The starting design is a nanobody that sits mainly against one helix of its target, a DUF2384 domain-containing protein from Hyphomicrobiales.

Target sequence: MKTLLNRLSIATGIGDNAPDEPGARVGYRLARMSKAARQRAEALRRIAIEDLGSSERADRWLSERVPFLGHRRPIDMMHTRKGTAAVEHTLFNMRHGIYS

Starting nanobody: QVQLQESGGGLVQAGGSLRLSCAGSGRISDFSIVAWFRQAPGKEREFVSSIALEVGVTVYRDSVKGRFTIARDNAANAVYLQMNSLKPEDTAVYYCAALDRATRPLYWGQGTQVTVSS

The predicted pose of the binder on its target:
């Protein structure tokens, strides 16, 4: 039971081991991604930095629960291609659409 | 230069339908997001709908939800906006915009007029 739950937490990013401080949480998640996922996530983080005005503001947003994403933290879902696409789409709508 | 071109605009009676299409000089699949915006005379441009092409996720402004559908048309190498149950309030110039996955700039079309008469 405990070992299976730990594996599911690591694979899904649901676990409680991630730091609460935004910059530390972002770093923790990025370090545990595959090379391809990390490249996509880092590129998207650079876009978030430009859109939100600083790395601190970007990492705060990436680490907070977002209602449009079902109250998930963007950084906790960016280990997958679909999760990264959903986060990119949310940033697009914040910049150009219904959230701005 | 990469250019987007909208088509399918025109004059239609209230309750009618139109289908707008957005095509580019390259493959539409090279964009990560395609979106539709509109601008009525004397008003600011407003978001209508967007699609994340890799995964097919869509977003709509509340006032068009249930009436408009954004989708990819692979056969036509385009993204379309199906507009049903049109209202005079939908009268505007409709613009296609796309986000380039290889670079970051947002590309805009020149717009197509949609006019809904009562």

Numbering is sequential along each chain, with no antibody scheme. Binder I33, A35, F37 and L106 surround target F92, while binder S32 and S50 hydrogen-bond to target E88 and H89, respectively. Salt bridges link binder E54 to target R81, and binder R104 to target E50 and D51.

All structures and outcomes here are computed, with nothing measured in a lab. Each design makes two substitutions in the reference, meaning the best binder so far.

## Design 1: V55→I and T58→Q

What do V55→I and T58→Q do to affinity?

Result: They raise predicted affinity, and this becomes the reference. In CDR2, isoleucine keeps valine's contacts with target K82 and A85 and also reaches A86, while position 58 still only grazes target H89. The extra carbon may improve the fit, although some contacts elsewhere are lost.

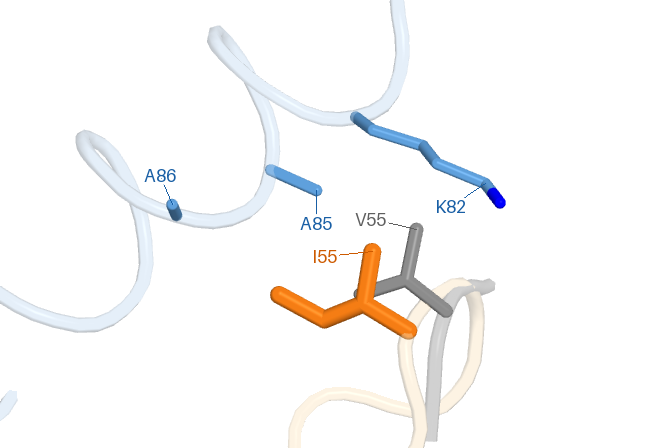
V55→I beside target K82, A85 and A86, with the old side chain gray, the new one orange and target residues blue. The close-ups each come from a single predicted structure, whose polar contacts are dashed; the text counts only contacts that most of the models share.

## Design 2: A52→F and G56→N

Should A52→F with G56→N be a priority?

Result: No, predicted binding falls sharply. Alanine 52 rests against target H89; phenylalanine also reaches target L69 and A86, but the nanobody sits differently. Position 56 makes no lasting contact either way. The ring may be too large for the original arrangement.

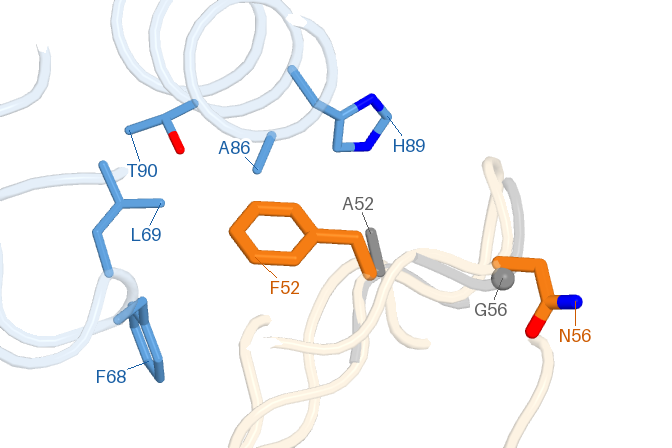
A52→F and G56→N near target L69, A86 and H89, with the old binder laid onto the new pose.

## Design 3: I51→T and I55→A

Does binding improve with I51→T and I55→A?

Result: No, modelled binding declines. Alanine 55 keeps target A85 and A86 but loses K82, while position 51 remains marginal to target H89. Lost packing at 55 is a plausible cause.

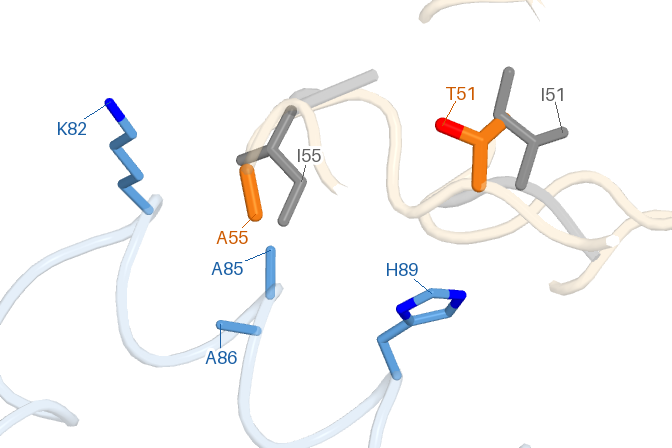
I55→A and I51→T with target K82, A85, A86 and H89.

## Design 4: A52→I and E54→D

Would adopting A52→I and E54→D improve the binder?

Result: No, it is a large predicted setback, with no reliable placement on the target. Branched isoleucine may crowd target H89, and the shorter aspartate may struggle to keep the salt bridge to target R81.

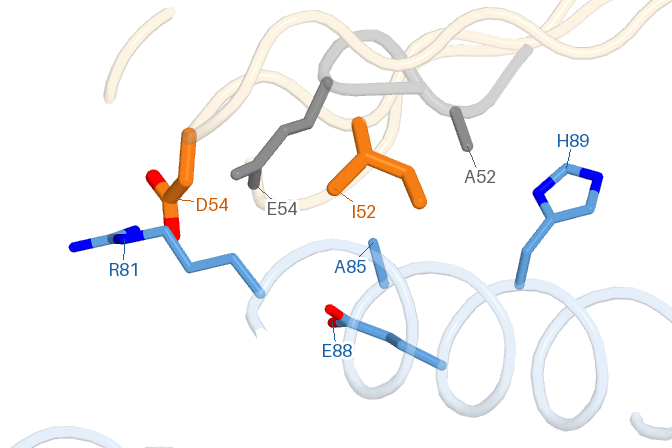
A52→I and E54→D with target R81, A85, E88 and H89.

## Design 5: S50→R and E54→V

Is S50→R with E54→V favourable or unfavourable?

Result: Strongly unfavourable in the prediction, which leaves the binding geometry uncertain. In the reference, serine 50 hydrogen-bonds to target H89 and N93 and touches F92, a space arginine probably overfills. Valine 54 also cannot form a salt bridge to target R81.

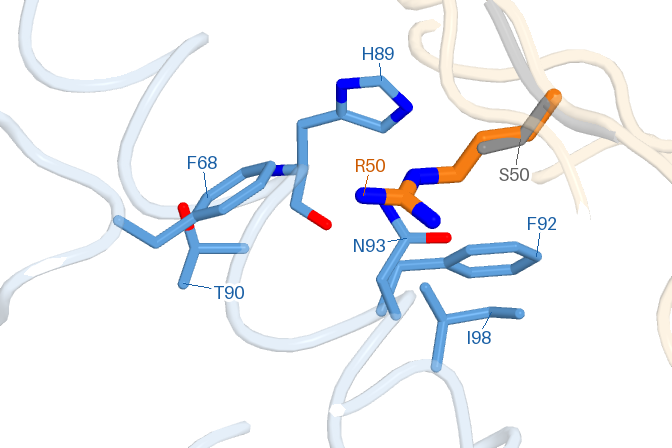
S50→R near target H89, F92 and N93, with the variant laid onto the earlier pose.

## Design 6: S50→Y and V59→N

Do S50→Y and V59→N represent an improvement?

Result: No, a large computed regression, without a dependable pose. Tyrosine keeps a hydroxyl but probably holds it too far out to replace serine's bonds. Asparagine puts a polar group where valine lies against target H89, N93 and I98.

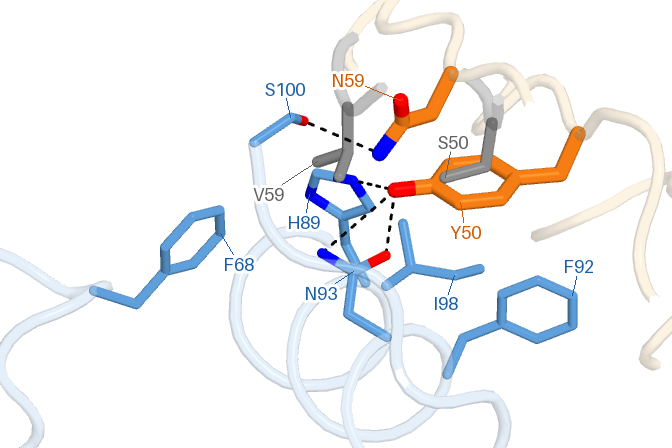
S50→Y and V59→N with target F68, H89, F92, N93 and I98.

## Design 7: S50→G and L106→Q

How do S50→G and L106→Q affect affinity?

Result: They greatly reduce predicted affinity, and no convincing complex emerges. Glycine lacks the hydroxyl that bonds to target H89 and N93, while glutamine replaces a hydrophobic CDR3 partner of target F92. Either loss could matter.

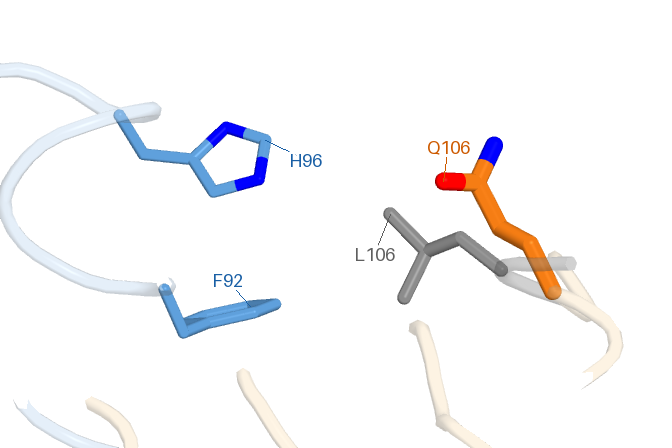
L106→Q near target F92 and H96, with the variant laid onto the earlier pose.

## Design 8: E54→L and P105→R

Does E54→L with P105→R deserve priority?

Result: Yes, predicted binding rises, and this becomes the reference. Leucine trades the salt bridge to target R81 for packing against R81, K82 and A85, plausibly using the carbon-rich stems of the two charged residues. Position 105 has no steady contact before or after, but binder R104 gains a salt bridge to target E88, so either substitution could be helping. Binder S50 loses touch with target F92.

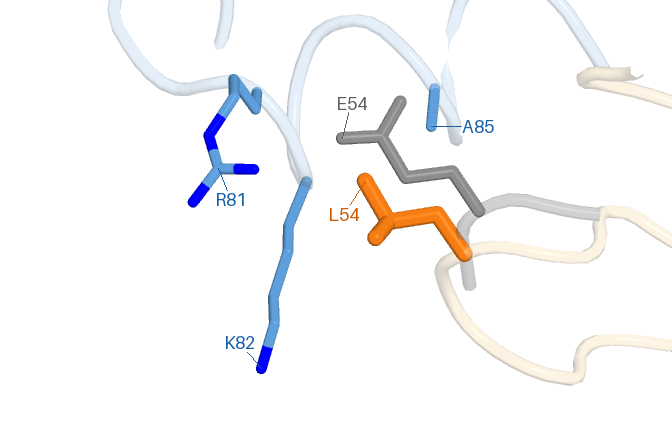
E54→L beside target R81, K82 and A85.

## Design 9: L54→I and L99→F

Is binding better with L54→I and L99→F?

Result: No, it is predicted to decline. Isoleucine loses target K82 and only brushes R81 and A85, suggesting that shape matters at 54. In CDR3, residue 99 exchanges target E88 for I47 and F92, and binder R101 replaces R104 as the salt-bridge partner of target E88.

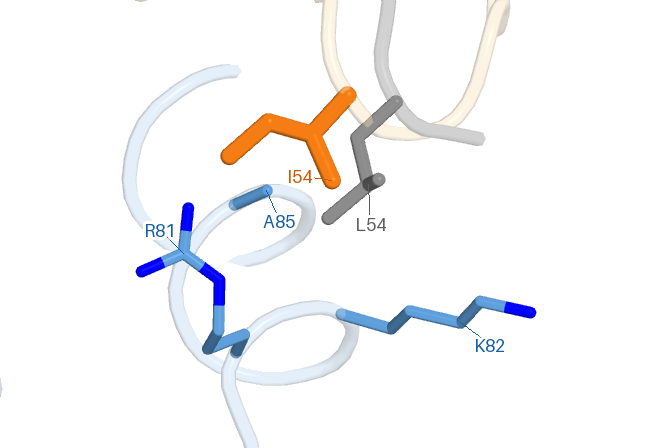
L54→I beside target R81, K82 and A85.

## Design 10: S32→D and L54→W

Would switching to S32→D and L54→W help?

Result: No, it is a major predicted setback. Aspartate replaces the hydrogen bond to target E88 with a nearby negative charge, which probably repels it. Tryptophan retains target R81 and A85 but misses K82, and binder V57 and V59 lose target H89 and I98, respectively.

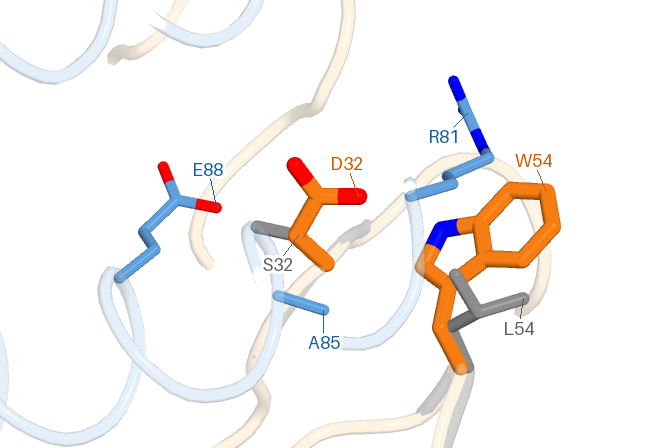
L54→W and S32→D near target R81, A85 and E88, with the old binder laid onto the new pose.

## Design 11: I33→Y and L106→K

Are I33→Y and L106→K favourable for binding?

Result: They are predicted to be very unfavourable, and the pose is unresolved. Both original residues touch target F92, with binder I33 also meeting target E88 and H89. A bulky ring and a new charge may disrupt this hydrophobic cluster.

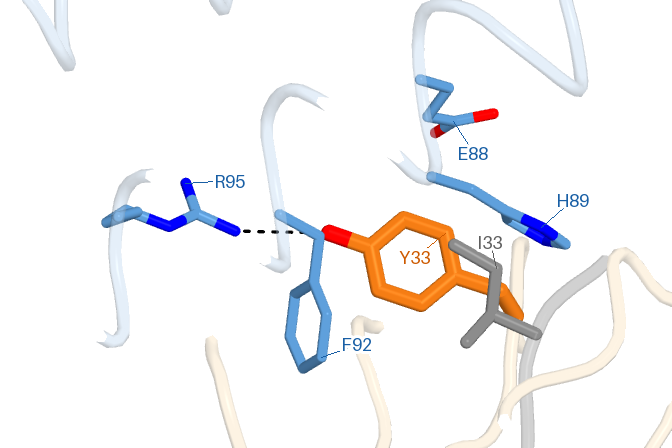
I33→Y with target E88, H89, F92 and R95.

## Design 12: S50→E and I51→S

Is S50→E with I51→S a step forward?

Result: No, a large step back in modelled binding, with no trustworthy placement. Glutamate brings length and charge to serine's site by target H89 and N93. Isoleucine 51 hardly meets the target, so any effect there may be indirect.

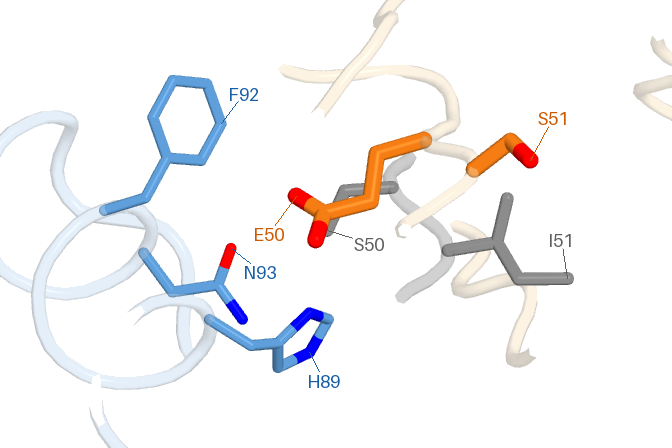
S50→E and I51→S with target H89, F92 and N93.

## Design 13: L54→I and L106→N

What happens to affinity with L54→I and L106→N?

Result: Expected affinity drops steeply, and the nanobody's position is unclear. Isoleucine may again fit poorly along target R81, K82 and A85, while polar asparagine is probably a poor replacement for leucine against target F92.

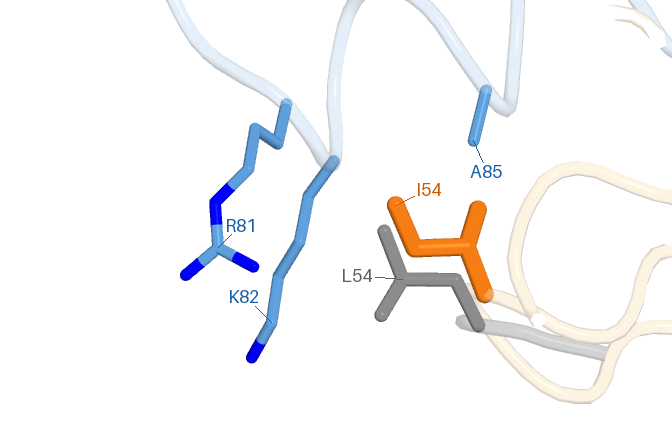
L54→I near target R81, K82 and A85, with the variant laid onto the earlier pose.

## Design 14: S50→A and L99→W

Should S50→A with L99→W move up the queue?

Result: No, computed binding falls heavily, without a settled pose. Alanine is small but cannot make serine's hydrogen bonds to target H89 and N93. Tryptophan may also crowd the spot where leucine 99 meets target E88.

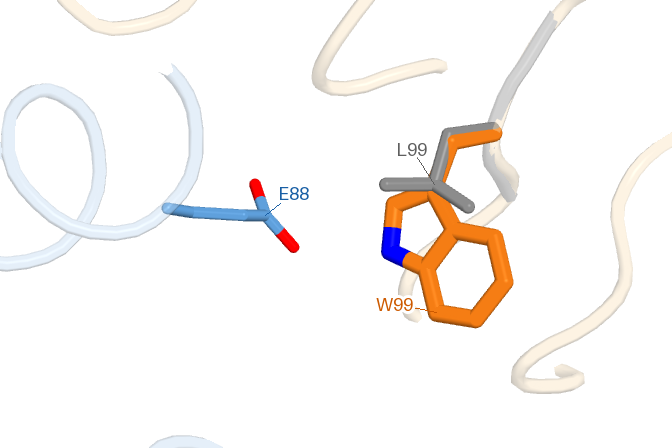
L99→W near target E88, with the variant laid onto the earlier pose.

## Design 15: I33→N and R104→K

Do I33→N and R104→K improve on the reference?

Result: No, predicted binding declines greatly, and the geometry is unreliable. Asparagine removes hydrophobic surface facing target E88, H89 and F92. Lysine keeps the positive charge but may not reproduce arginine's salt bridge to target E88.

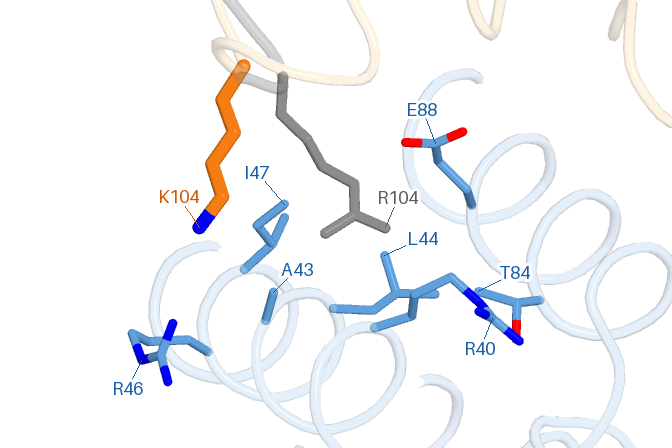
R104→K near target A43, I47 and E88, with the variant laid onto the earlier pose.

## Design 16: I55→R and V59→R

Would the I55→R, V59→R variant make a better lead?

Result: No, it is a severe predicted setback, with no clear docking arrangement. Arginine 55 would put positive charge beside target K82, while arginine 59 replaces a compact contact with target F68, H89, N93 and I98. Repulsion and crowding are both plausible.

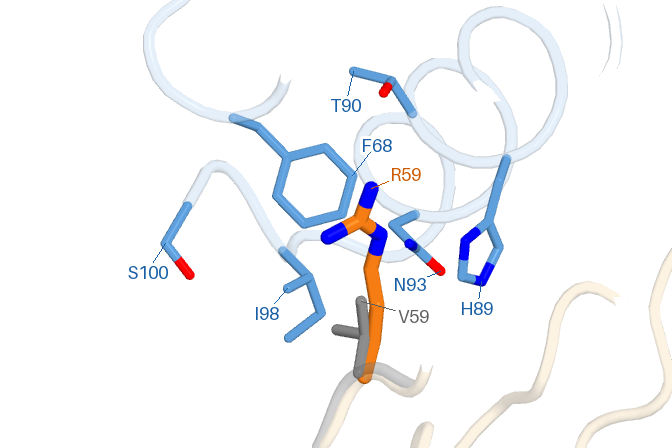
V59→R near target F68, H89, N93 and I98, with the variant laid onto the earlier pose.

## Design 17: S50→R and I51→R

Do S50→R and I51→R help or hinder binding?

Result: They strongly hinder predicted binding, leaving the complex poorly defined. Adjacent arginines add bulk and charge near target H89, probably disrupting the site where serine bonds to it and to target N93.

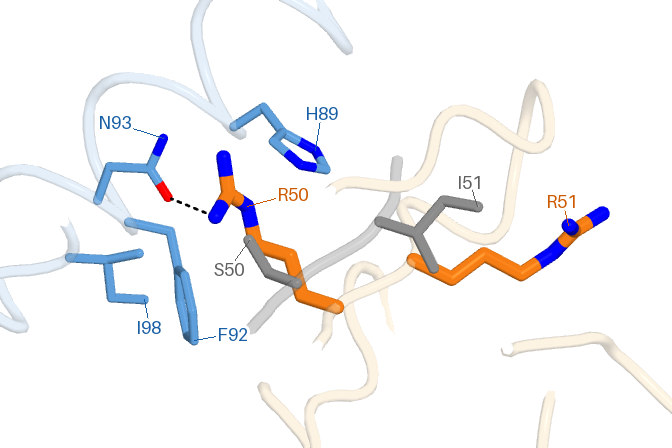
S50→R and I51→R with target H89, F92, N93 and I98.

## Design 18: S32→I and I33→L

Do S32→I and I33→L amount to an improvement?

Result: No, a large predicted regression, with the orientation in doubt. Isoleucine's side chain cannot hydrogen-bond to target E88. Leucine 33 stays hydrophobic, but its different branching may fit less well against target H89 and F92.

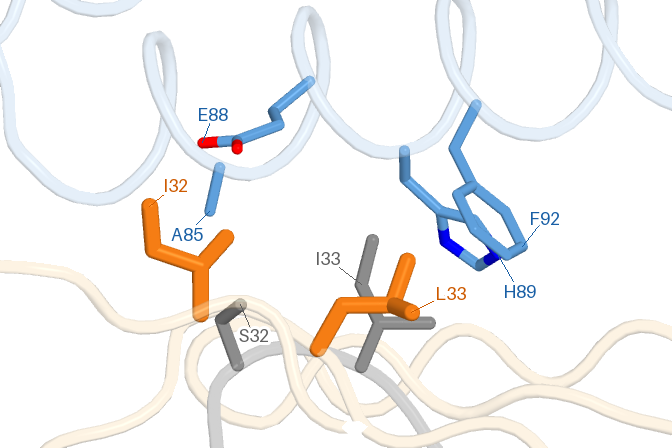
I33→L and S32→I with target A85, E88, H89 and F92.

## Design 19: D100→L and R105→P

What do D100→L and R105→P do to affinity?

Result: They raise predicted affinity, and this becomes the reference. Leucine 100 only skims target E88, whereas aspartate has no steady contact; position 105, back to proline, has none either way. Nearby, binder A102 gains contact with target A43 and a backbone hydrogen bond to target E88, which binder L99 and R104 release. Binder S50 regains target F92. The benefit may come from a rearranged CDR3 or from removing negative charge near target E88.

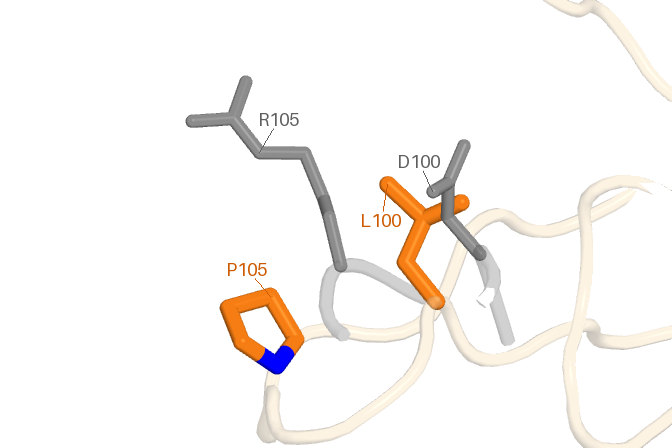
D100→L and R105→P, with no target residue close enough to be drawn.

## What this target wants

Design 19 is the best overall, with a confidently modelled interface and far better predicted binding than the start. It carries E54→L, V55→I, T58→Q and D100→L.

Final nanobody: QVQLQESGGGLVQAGGSLRLSCAGSGRISDFSIVAWFRQAPGKEREFVSSIALLIGVQVYRDSVKGRFTIARDNAANAVYLQMNSLKPEDTAVYYCAALLRATRPLYWGQGTQVTVSS

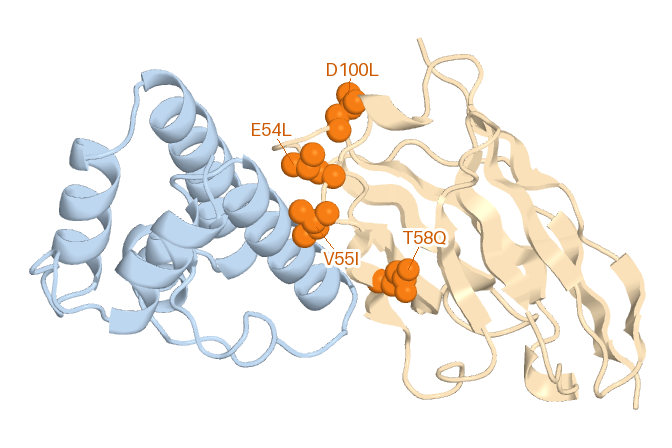
The final complex, with the target pale blue, the binder pale orange and side chains that differ from the start as orange spheres.

Because substitutions come in pairs, individual preferences remain inferences. The predictions favour hydrophobic residues around target F92, supplied by binder I33, A35, F37 and L106. Alongside them, they favour small hydrogen-bonding side chains: binder S32 for target E88, and binder S50 for target H89 and N93. Every design replacing either serine fares far worse.

In CDR2, the predictions favour a small alanine at 52, leucine at 54 and isoleucine at 55 along the target helix from R81 to A86, and compact valine at 59. In the final CDR3, the A102 backbone bonds to target E88, and R104 pairs with target E50 and D51.

They argue against bulk at binder positions 50, 52 and 99, negative charge at 32, and polar or charged replacements at 33, 55, 59 and 106.